Designing a nanobody against a NifU family Fe-S cluster assembly protein

This site poses a problem of mixed chemistry. A strand carrying glutamate and histidine lies near a helix in which small, nonpolar alanines mingle with charged residues. A binder has to cover the nonpolar surface while accommodating polar groups that would otherwise bond to water. The target is a SUF system NifU family Fe-S cluster assembly protein from a gammaproteobacterium, and the binder is a nanobody (VHH). All structures and outcomes here are computed predictions, and none comes from an assay.

Target sequence: MSAADTSLTDLYRQTVLSHSRHPHNRRRPQAYDHEAEGHNALCGDKIHVYLRLQDDVLADVAYEASGCAISLASASMMSDAVTGRTVAATRQSIDDFMAGLSGPETGKLEGELAALGGVRDYPSRIRCATLPWQALRAALDAVQETVTTE

Starting nanobody: QVQLQESGGGLVQAGGSLRLSCAASGRTSSILQMGWFRQAPGKEREFVATVSLVKGYTVYADFVKGRFTLSRDNAKNMVYLQMNSLKPEDTAVYYCGATSLSYRGKSESLFQYWGQGTQVTVSS

A model of the two together, with the target as the first chain:
């Protein structure tokens, strides 16, 4: 392992820790159009994803979650990565993320998501990382329901 | 590891009824939704009905038009599909599916576990 690889590994570890300690967009929103829940029985992780769509764009992506650091960091990074994207681009991002964890190459994970590439070495952690993205896909496939708490 | 076993298929005259059953066994504690899909010869598998085990709501395909009713018995880890007013077009292999996701939708790609299927044949 070169010095450059060691520095990148430290950056990835700090990225995961930051997102797990201070998850972005972790909240129950006042309004949403789509939702889905997901469970991971092996780790006990749970997530509830909420989407608000505007003109085929994910205008808001929020979630409630409990579980391990990997699942929380993945949910946080997911919400950052897909907010503002179209539904079609979001579906491609989901496919790319899943392929990046199932293959031998870390280069398929974009941006901060590369910090999750190490879960490939720990098969039980792959499910922790993928749960938020599977719930996101389910929410995109769900029937639209306009809900508000005014 | 979840195993699904369908039963209740068979041959029935048009206008008749059948009740399909699906038993879930194994690691069922994480299963949040179960449902029925069907596949006719030469066609792709299509959605029939699904029920959320956590929220209780059901979703039906449009072609059902009130003819089928999905119900569950959580104590026995069973779901049932009561099929009434059957038509020759309902002839297919019916598959039970299960998933660790709960959502109000119809997508088969989100179901993780599948049974072997049970044949339903509706004669004219």
């Amino acid at each position: 392992m070169s010095a450059a690889d060691t520095s990148l590994t430290d950056l990835y570890r700090q990225t995961v820790l930051s997102h797990s300690r201070h998850p972005h967009n972790r909240r129950r929103p006042q309004a949403y159009d789509h939702e889905a829940e997901g469970h991971n029985a092996l780790c006990g992780d749970k997530i509830h994803v909420y989407l608000r769509l505007q003109d085929d764009v994910l205008a808001d992506v929020a979630y409630e979650a409990s579980g391990c650091a990997i699942s929380l960091a993945s949910a946080s990074m997911m919400s950052d990565a897909v907010t503002g994207r179209t539904v079609a681009a979001t579906r491609q991002s989901i496919d790319d993320f899943m392929a990046g964890l199932s293959g031998p190459e870390t280069g398929k994970l974009e941006g901060e998501l590369a910090a999750l590439g190490g879960v490939r070495d720990y098969p039980s952690r792959i499910r922790c990382a993928t749960l938020p993205w599977q719930a996101l896909r389910a929410a995109l496939d769900a029937v639209q329901e306009t809900v508000t708490t005014e | 590891q979840v195993q699904l076993q369908e039963s209740g298929g068979g041959l029935v005259q048009a206008g008749g009824s059948l009740r399909l059953s699906c038993a879930a066994s194994g690691r069922t504690s994480s299963i949040l939704q179960m449902g029925w899909f069907r596949q006719a010869p030469g066609k792709e598998r299509e959605f029939v009905a699904t029920v959320s085990l956590v929220k209780g709501y059901t979703v039906y395909a449009d072609f059902v038009k009130g003819r089928f009713t999905l119900s569950r018995d959580n104590a026995k880890n069973m779901v049932y599909l009561q099929m009434n007013s059957l038509k020759p077009e309902d002839t297919a292999v019916y598959y039970c599916g299960a998933t660790s996701l709960s959502y109000r939708g119809k997508s088969e790609s989100l179901f993780q576990y599948w049974g072997q299927g049970t044949q339903v044949t509706v004669s004219s």

Numbering runs sequentially along each chain, without an antibody numbering scheme. At the start, the binder's third variable loop, CDR3, makes most of the contacts. Its Ser100 and Ser102 form backbone hydrogen bonds with the target's strand at His39 and Glu37, while its Leu101, Tyr103, Ser107 and Leu110 meet the helix. CDR1 and CDR2 add a few contacts. Every replacement is made in the binder, and each trial is compared with the working design, the best one so far.

1. Is Ser107→His a good idea or a bad idea for binding? A bad idea: predicted binding drops sharply. Ser107 in CDR3 lies against the target's Asp141 and hydrogen-bonds to it, whereas the histidine variant has no reliable docking position. Histidine can also donate a hydrogen bond, but its ring may be too bulky to do so here. Serine stays.

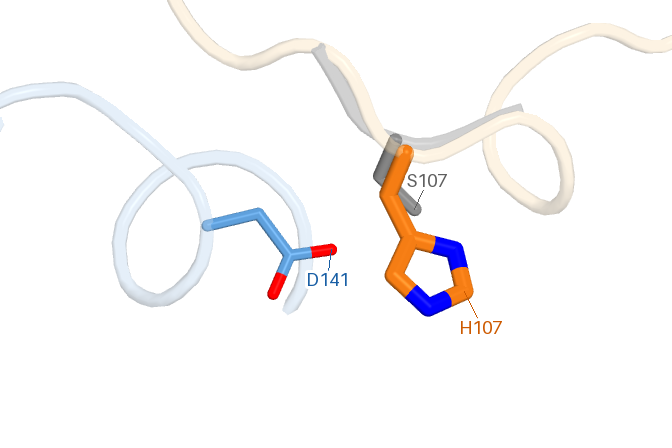
Ser107→His near the target's Asp141, overlaid on the earlier design's pose, with the old side chain gray, the new one orange and target residues blue. Throughout, dashed lines are the polar contacts of just the one model drawn; the text goes by what most predictions agree on, which may be fewer bonds.

2. Does Leu101→Met compromise recognition of the target? No, predicted recognition is about the same. Leu101 in CDR3 rests against the target's Gln134. The longer, more flexible methionine also reaches Gly38 and Ala135, and the binder's Tyr103 picks up a contact with the target's Asp141. The position seems to accept another nonpolar side chain, but touching more residues brings no clear benefit, so leucine remains.

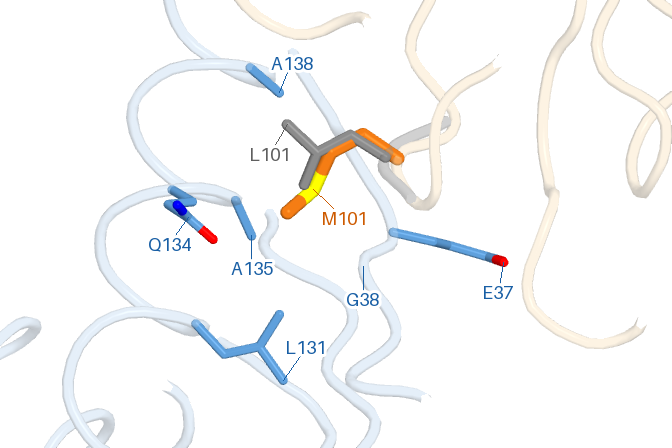
Leu101→Met with the target's Gly38, Gln134 and Ala135.

3. Would Leu32→Val, Leu101→Ile and Ser102→Asp together tighten or loosen the grip on the target? Loosen it greatly, the model predicts. In the working design, Leu32 of CDR1 covers the target's Gly38 and His39, Leu101 meets its Gln134, and Ser102 bonds to its Glu37 backbone. The variant cannot be placed with confidence. Valine and isoleucine branch close to the backbone, and aspartate brings a negative charge near a glutamate. Any of these could be responsible, and all three are discarded.

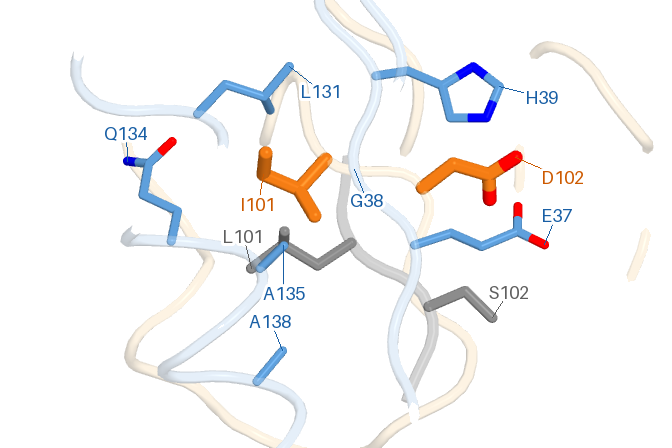
Leu101→Ile and Ser102→Asp with the target's Glu37, Gly38, His39 and Gln134.

4. Is Leu110→Ile predicted to improve on the working design? No, the two are roughly equal. Leu110 in CDR3 lies across Arg137, Ala138 and Asp141 of the target's helix, and isoleucine keeps only Ala138. Meanwhile, the binder's Leu101 gains a contact with the target's Ala135, and Tyr103 gains one with Asp141. These may offset the loss, or covering the alanine may be what matters most. Leucine is retained.

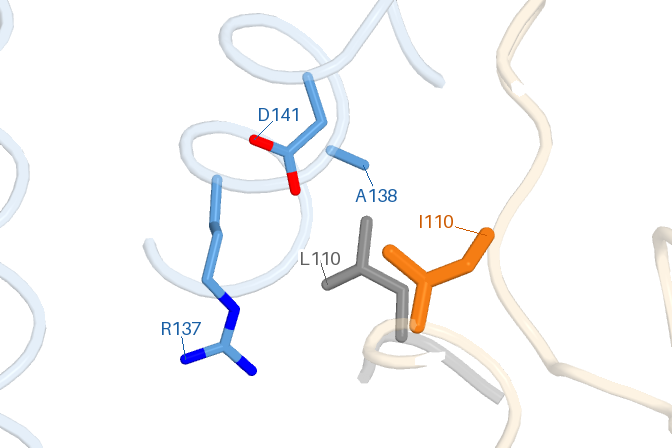
Leu110→Ile with the target's Arg137, Ala138 and Asp141.

5. Good idea or bad idea: Ser102→Ile? A bad one, with a steep fall in predicted binding. Ser102 pairs its backbone with that of the target's Glu37, and with isoleucine no dependable complex emerges. Isoleucine has the same backbone groups, so the likely difficulty is a branched side chain obstructing the close approach that pairing requires. The working design is unchanged.

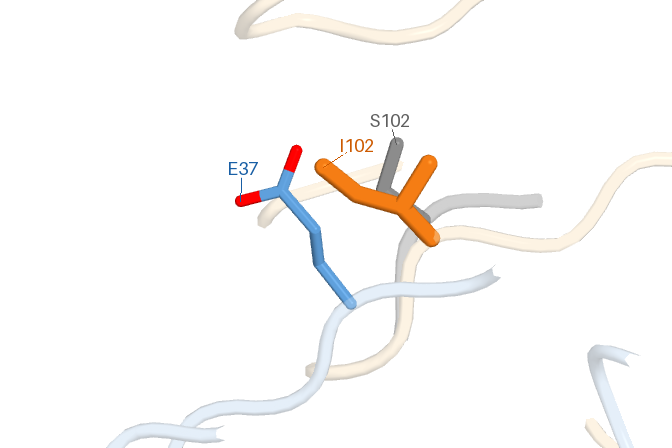
Ser102→Ile beside the target's Glu37, overlaid on the earlier design's pose.

6. Does Ser100→Ile compromise recognition? No, recognition is predicted to improve. Isoleucine preserves serine's backbone hydrogen bond to the target's His39. Elsewhere, the binder's Arg27 now touches the target's Leu42, and Leu101 reaches Ala135. Isoleucine favors an extended backbone and may steady this part of CDR3, although its own contacts do not explain the gain. Ile100 enters the working design.

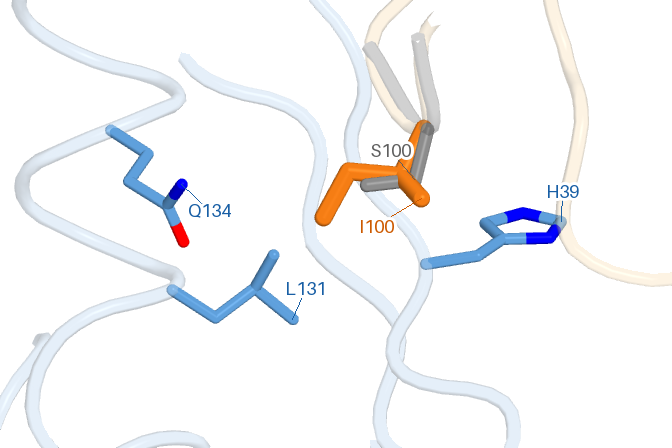
Ser100→Ile with the target's His39, Leu131 and Gln134.

7. Would Leu32→Ile tighten or loosen the grip? It is expected to loosen it severely. Leu32 now lies over Glu37, Gly38 and His39 of the target's strand, but the isoleucine variant finds no convincing pose. The two side chains have the same size and similar greasiness, which points to shape. Leucine branches one carbon farther from the backbone and may fit better over the surface left open by glycine. Leu32 stays.

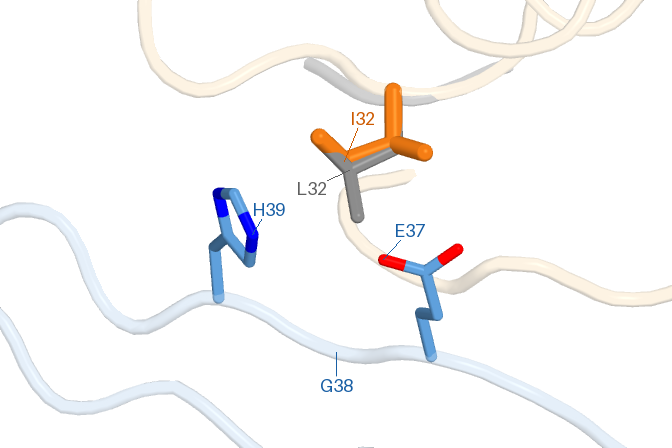
Leu32→Ile with the target's Glu37, Gly38 and His39, overlaid on the earlier design's pose.

8. Is the Ser29→Asp variant an improvement on the working design? No, the prediction is about level. Ser29 in CDR1 only grazes the target's Ala41, and aspartate does likewise. At this edge of the interface, the new charge can probably remain in water, where it costs little and contributes little. The replacement is not adopted.

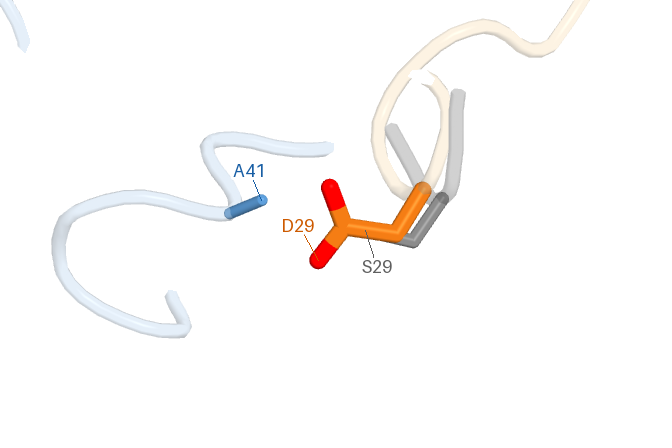
Ser29→Asp near the target's Ala41.

9. For binding, is Tyr103→Arg a good idea or a bad one? Bad: the computed result is far weaker. Tyr103 in CDR3 sits against three target alanines, Ala36, Ala138 and Ala142, and the arginine variant has no trustworthy binding position. Arginine might look attractive with acidic residues nearby, but the surface the ring touches is nonpolar. A flexible, charged side chain is probably a poor cover for it. Tyrosine is kept.

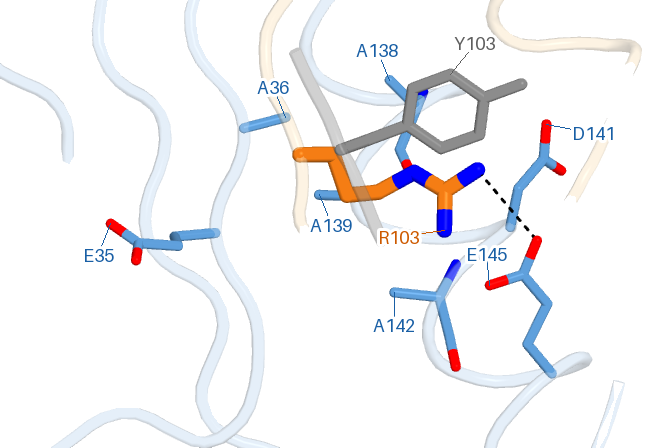
Tyr103→Arg with the target's Glu35, Ala36, Ala138, Asp141 and Ala142.

10. Does Arg27→Asp compromise recognition of the target? No, it is essentially unaffected in the model. Arg27 in CDR1 leans on the target's Leu42, while aspartate makes no lasting contact with the target. Since both the contact and the positive charge can go, neither appears important. That contact is therefore unlikely to be the main reason for the gain in trial 6. The working design keeps arginine.

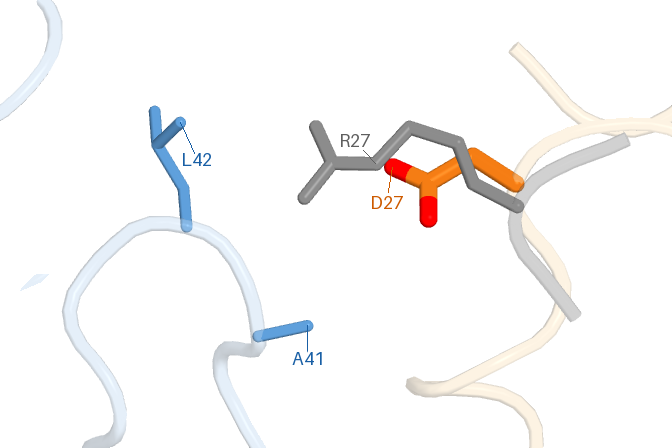
Arg27→Asp near the target's Ala41 and Leu42.

11. Would Ser102→Phe tighten or loosen the hold on the target? Loosen it by a wide margin, according to the prediction. Serine allows a backbone hydrogen bond to the target's Glu37, but the phenylalanine variant does not settle into a credible complex. Unlike isoleucine, phenylalanine does not branch at its first side-chain carbon, so bulk or loss of the hydroxyl is a likelier shared cause. Serine remains.

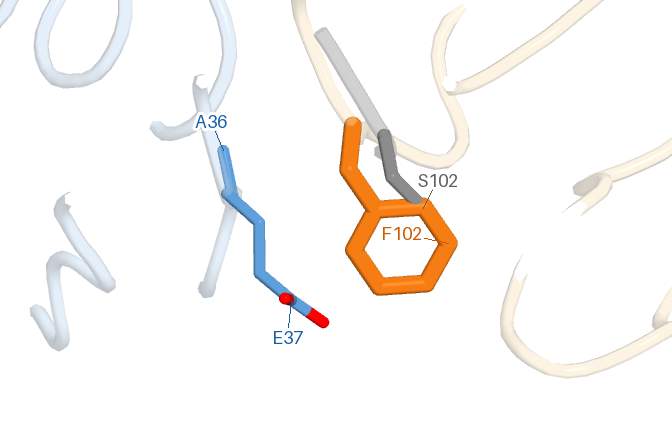
Ser102→Phe with the target's Ala36 and Glu37, overlaid on the earlier design's pose.

12. Is Ser107→Phe predicted to be a step forward? No, a step backward. Phenylalanine lies against the target's Asp141, as serine does, and the binder's Arg27 loses its contact with the target's Leu42. A nonpolar ring beside a carboxylate may shield it from water without offering a hydrogen bond. Histidine also fares poorly here, so a small side chain seems preferable to either ring. Ser107 stays.

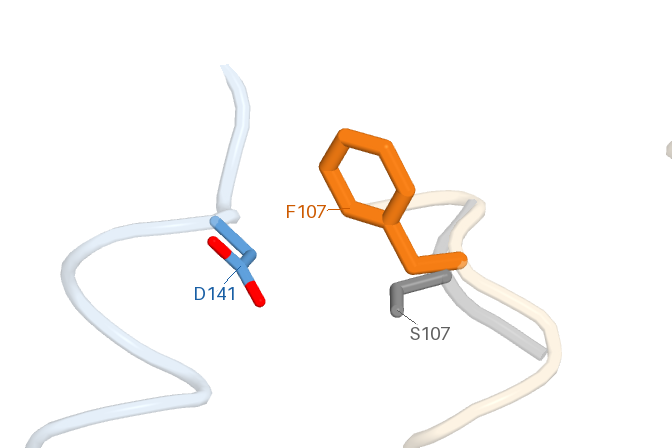
Ser107→Phe beside the target's Asp141.

13. Is Ser102→Lys a good idea or a bad idea? A bad idea, as predicted binding falls a long way. Lysine could in principle form a salt bridge with the target's Glu37, but serine's bond is to that residue's backbone, and the lysine variant cannot be docked reliably. Branched, aromatic and positively charged side chains have now each done badly here, suggesting that space is tight. Serine is retained.

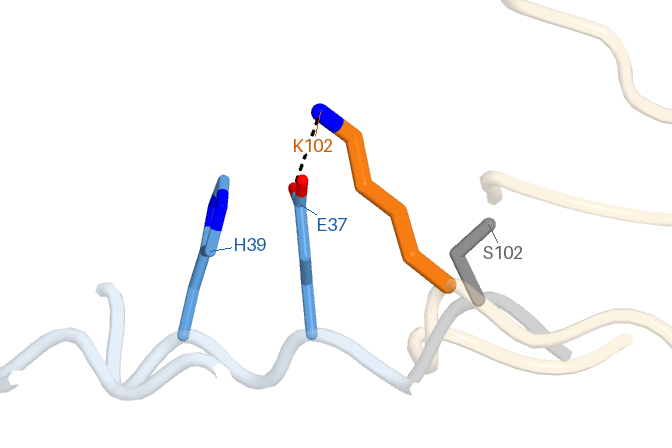
Ser102→Lys with the target's Glu37 and His39.

14. Does Tyr103→Phe compromise recognition? No, the model has recognition improving. Tyrosine touches the target's Ala36, Ala138 and Ala142, while phenylalanine sits against Ala138 and Asp141. The binder's Lys106 and Ser107 both gain hydrogen bonds to Asp141 that involve the backbone. In exchange, Leu101 loses the target's Ala135, and Arg104 gives up a backbone bond to Val143 and a salt bridge to Glu145. Removing the hydroxyl may let the ring, and the loop with it, settle more comfortably against the helix. Phe103 is carried forward.

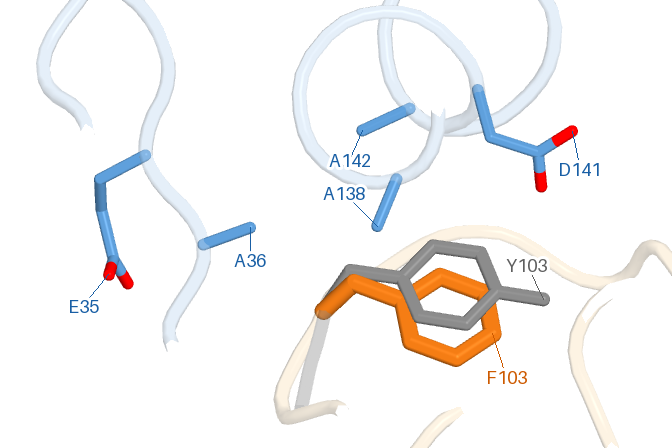
Tyr103→Phe with the target's Ala36, Ala138, Asp141 and Ala142.

15. Would Val54→Ile, Leu101→Phe and Glu108→Leu together tighten or loosen the grip? Tighten it, by prediction. In CDR2, Val54 only brushes the target's Glu37, whereas isoleucine makes firm contact. Leu101 at this stage touches the target's Gln134 and Ala138, and phenylalanine adds Gly38, Leu131 and Ala135, spanning strand and helix. Position 108 in CDR3 has no persistent target contact before or after, and the binder's Lys55 loses its salt bridge to Glu37. Broader nonpolar packing is a plausible explanation, but no single replacement can be credited. All three join the working design.

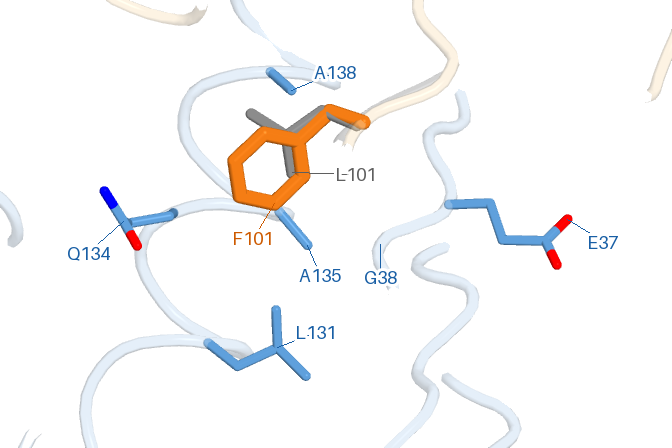
Leu101→Phe with the target's Gly38, Leu131, Gln134, Ala135 and Ala138.

16. Do Leu32→Gln, Phe101→Ile and Ser102→Asn together improve on the working design? No, they are predicted to be a long step backward. Leu32 covers the target's strand, Phe101 bridges strand and helix, and Ser102 bonds to the target's Glu37. The variant's position on the target is uncertain. It makes a nonpolar contact polar, removes a broad ring and enlarges a serine, and these effects cannot be separated. None of the three is kept.

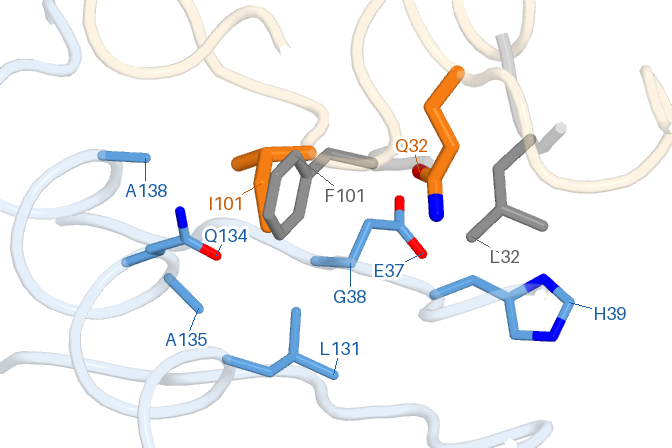
Phe101→Ile and Leu32→Gln with the target's Glu37, Gly38, His39, Leu131 and Gln134.

17. Are Leu32→Asn, Ile54→Ala and Ile100→Thr a good or a bad combination for binding? A bad one, with a large predicted loss. The working design presses Leu32 against the target's Glu37, Gly38 and His39, and Ile54 against Glu37. Ile100 both touches His39 and bonds to its backbone. The variant yields no reliable arrangement. Each replacement removes nonpolar surface from beside the strand, which may explain the result, though one alone could account for it. All three are set aside.

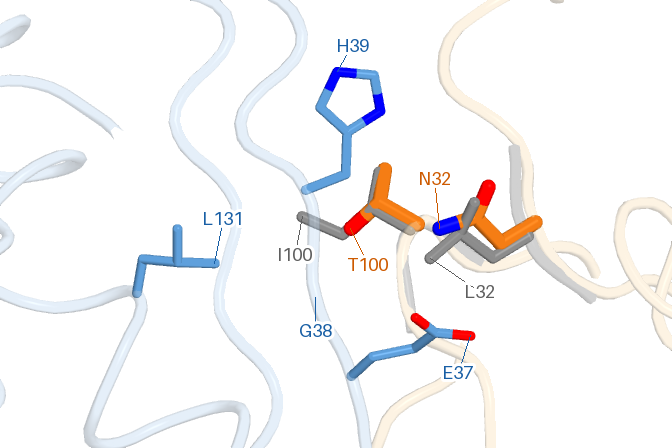
Ile100→Thr and Leu32→Asn with the target's Glu37, Gly38 and His39.

18. Does Arg104→Tyr compromise recognition of the target? Yes, predicted recognition suffers. Arg104 in CDR3 now only skims the target's Ala142, while tyrosine rests on Glu35 and hydrogen-bonds to it. The binder's Ser30 also gains a contact with the target's His39, but Ser107 loses a hydrogen bond to Asp141. The new contacts may pull the loop from a better position, and losing a positive charge near an acidic surface could also contribute. Arginine stays.

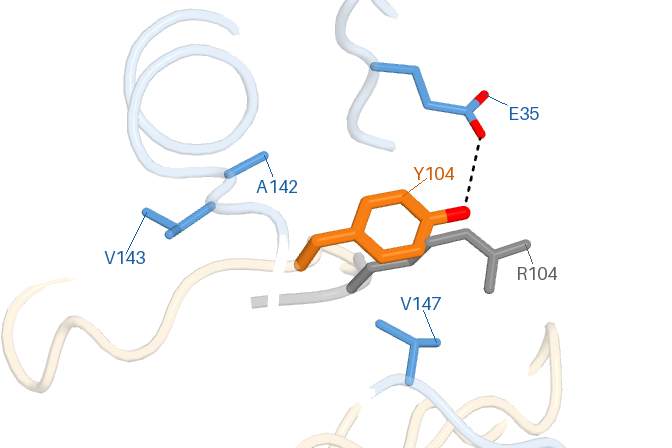
Arg104→Tyr with the target's Glu35, Ala142 and Val143.

The best design overall is the one from trial 15, carrying Val54→Ile, Ser100→Ile, Leu101→Phe, Tyr103→Phe and Glu108→Leu. It is predicted to bind far better than the starting nanobody, and its interface is modelled with confidence. In that model, the binder's Lys55 forms a salt bridge with the target's Glu35.

Final nanobody: QVQLQESGGGLVQAGGSLRLSCAASGRTSSILQMGWFRQAPGKEREFVATVSLIKGYTVYADFVKGRFTLSRDNAKNMVYLQMNSLKPEDTAVYYCGATIFSFRGKSLSLFQYWGQGTQVTVSS

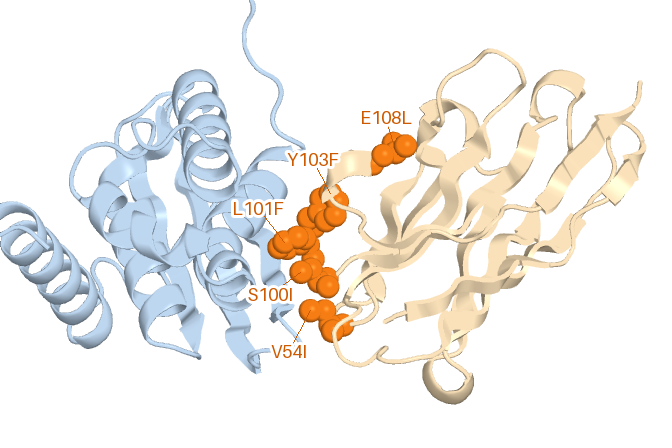
The whole final complex, with the target pale blue, the binder pale orange and the side chains that differ from the start shown as orange spheres.

Along the target's strand, the predictions favor backbone pairing flanked by nonpolar side chains. Binder positions 100 and 102 supply the hydrogen bonds to the target's His39 and Glu37. Isoleucine is preferred to serine at 100, while 102 appears to need its small serine. Leucine at 32 covers the same strand, and even isoleucine is a poor substitute.

Toward the helix, the predictions favor nonpolar rings. Phenylalanine is preferred at binder position 103, against the target's Ala138 and Asp141. Phenylalanine also fits at 101, although its benefit is seen only together with Ile54 and Leu108. Position 107 does best with a small serine that can hydrogen-bond to the target's Asp141, and 110 accepts leucine or isoleucine over Ala138. The peripheral positions 27 and 29 tolerate aspartate without gaining from it.

The predictions argue against larger side chains at 102, rings at 107, tyrosine at 104 and replacement of Leu32. They also discourage a positive charge at 102 or 103, however inviting the neighboring acids look. At the center of this site, they favor close fit over added charge.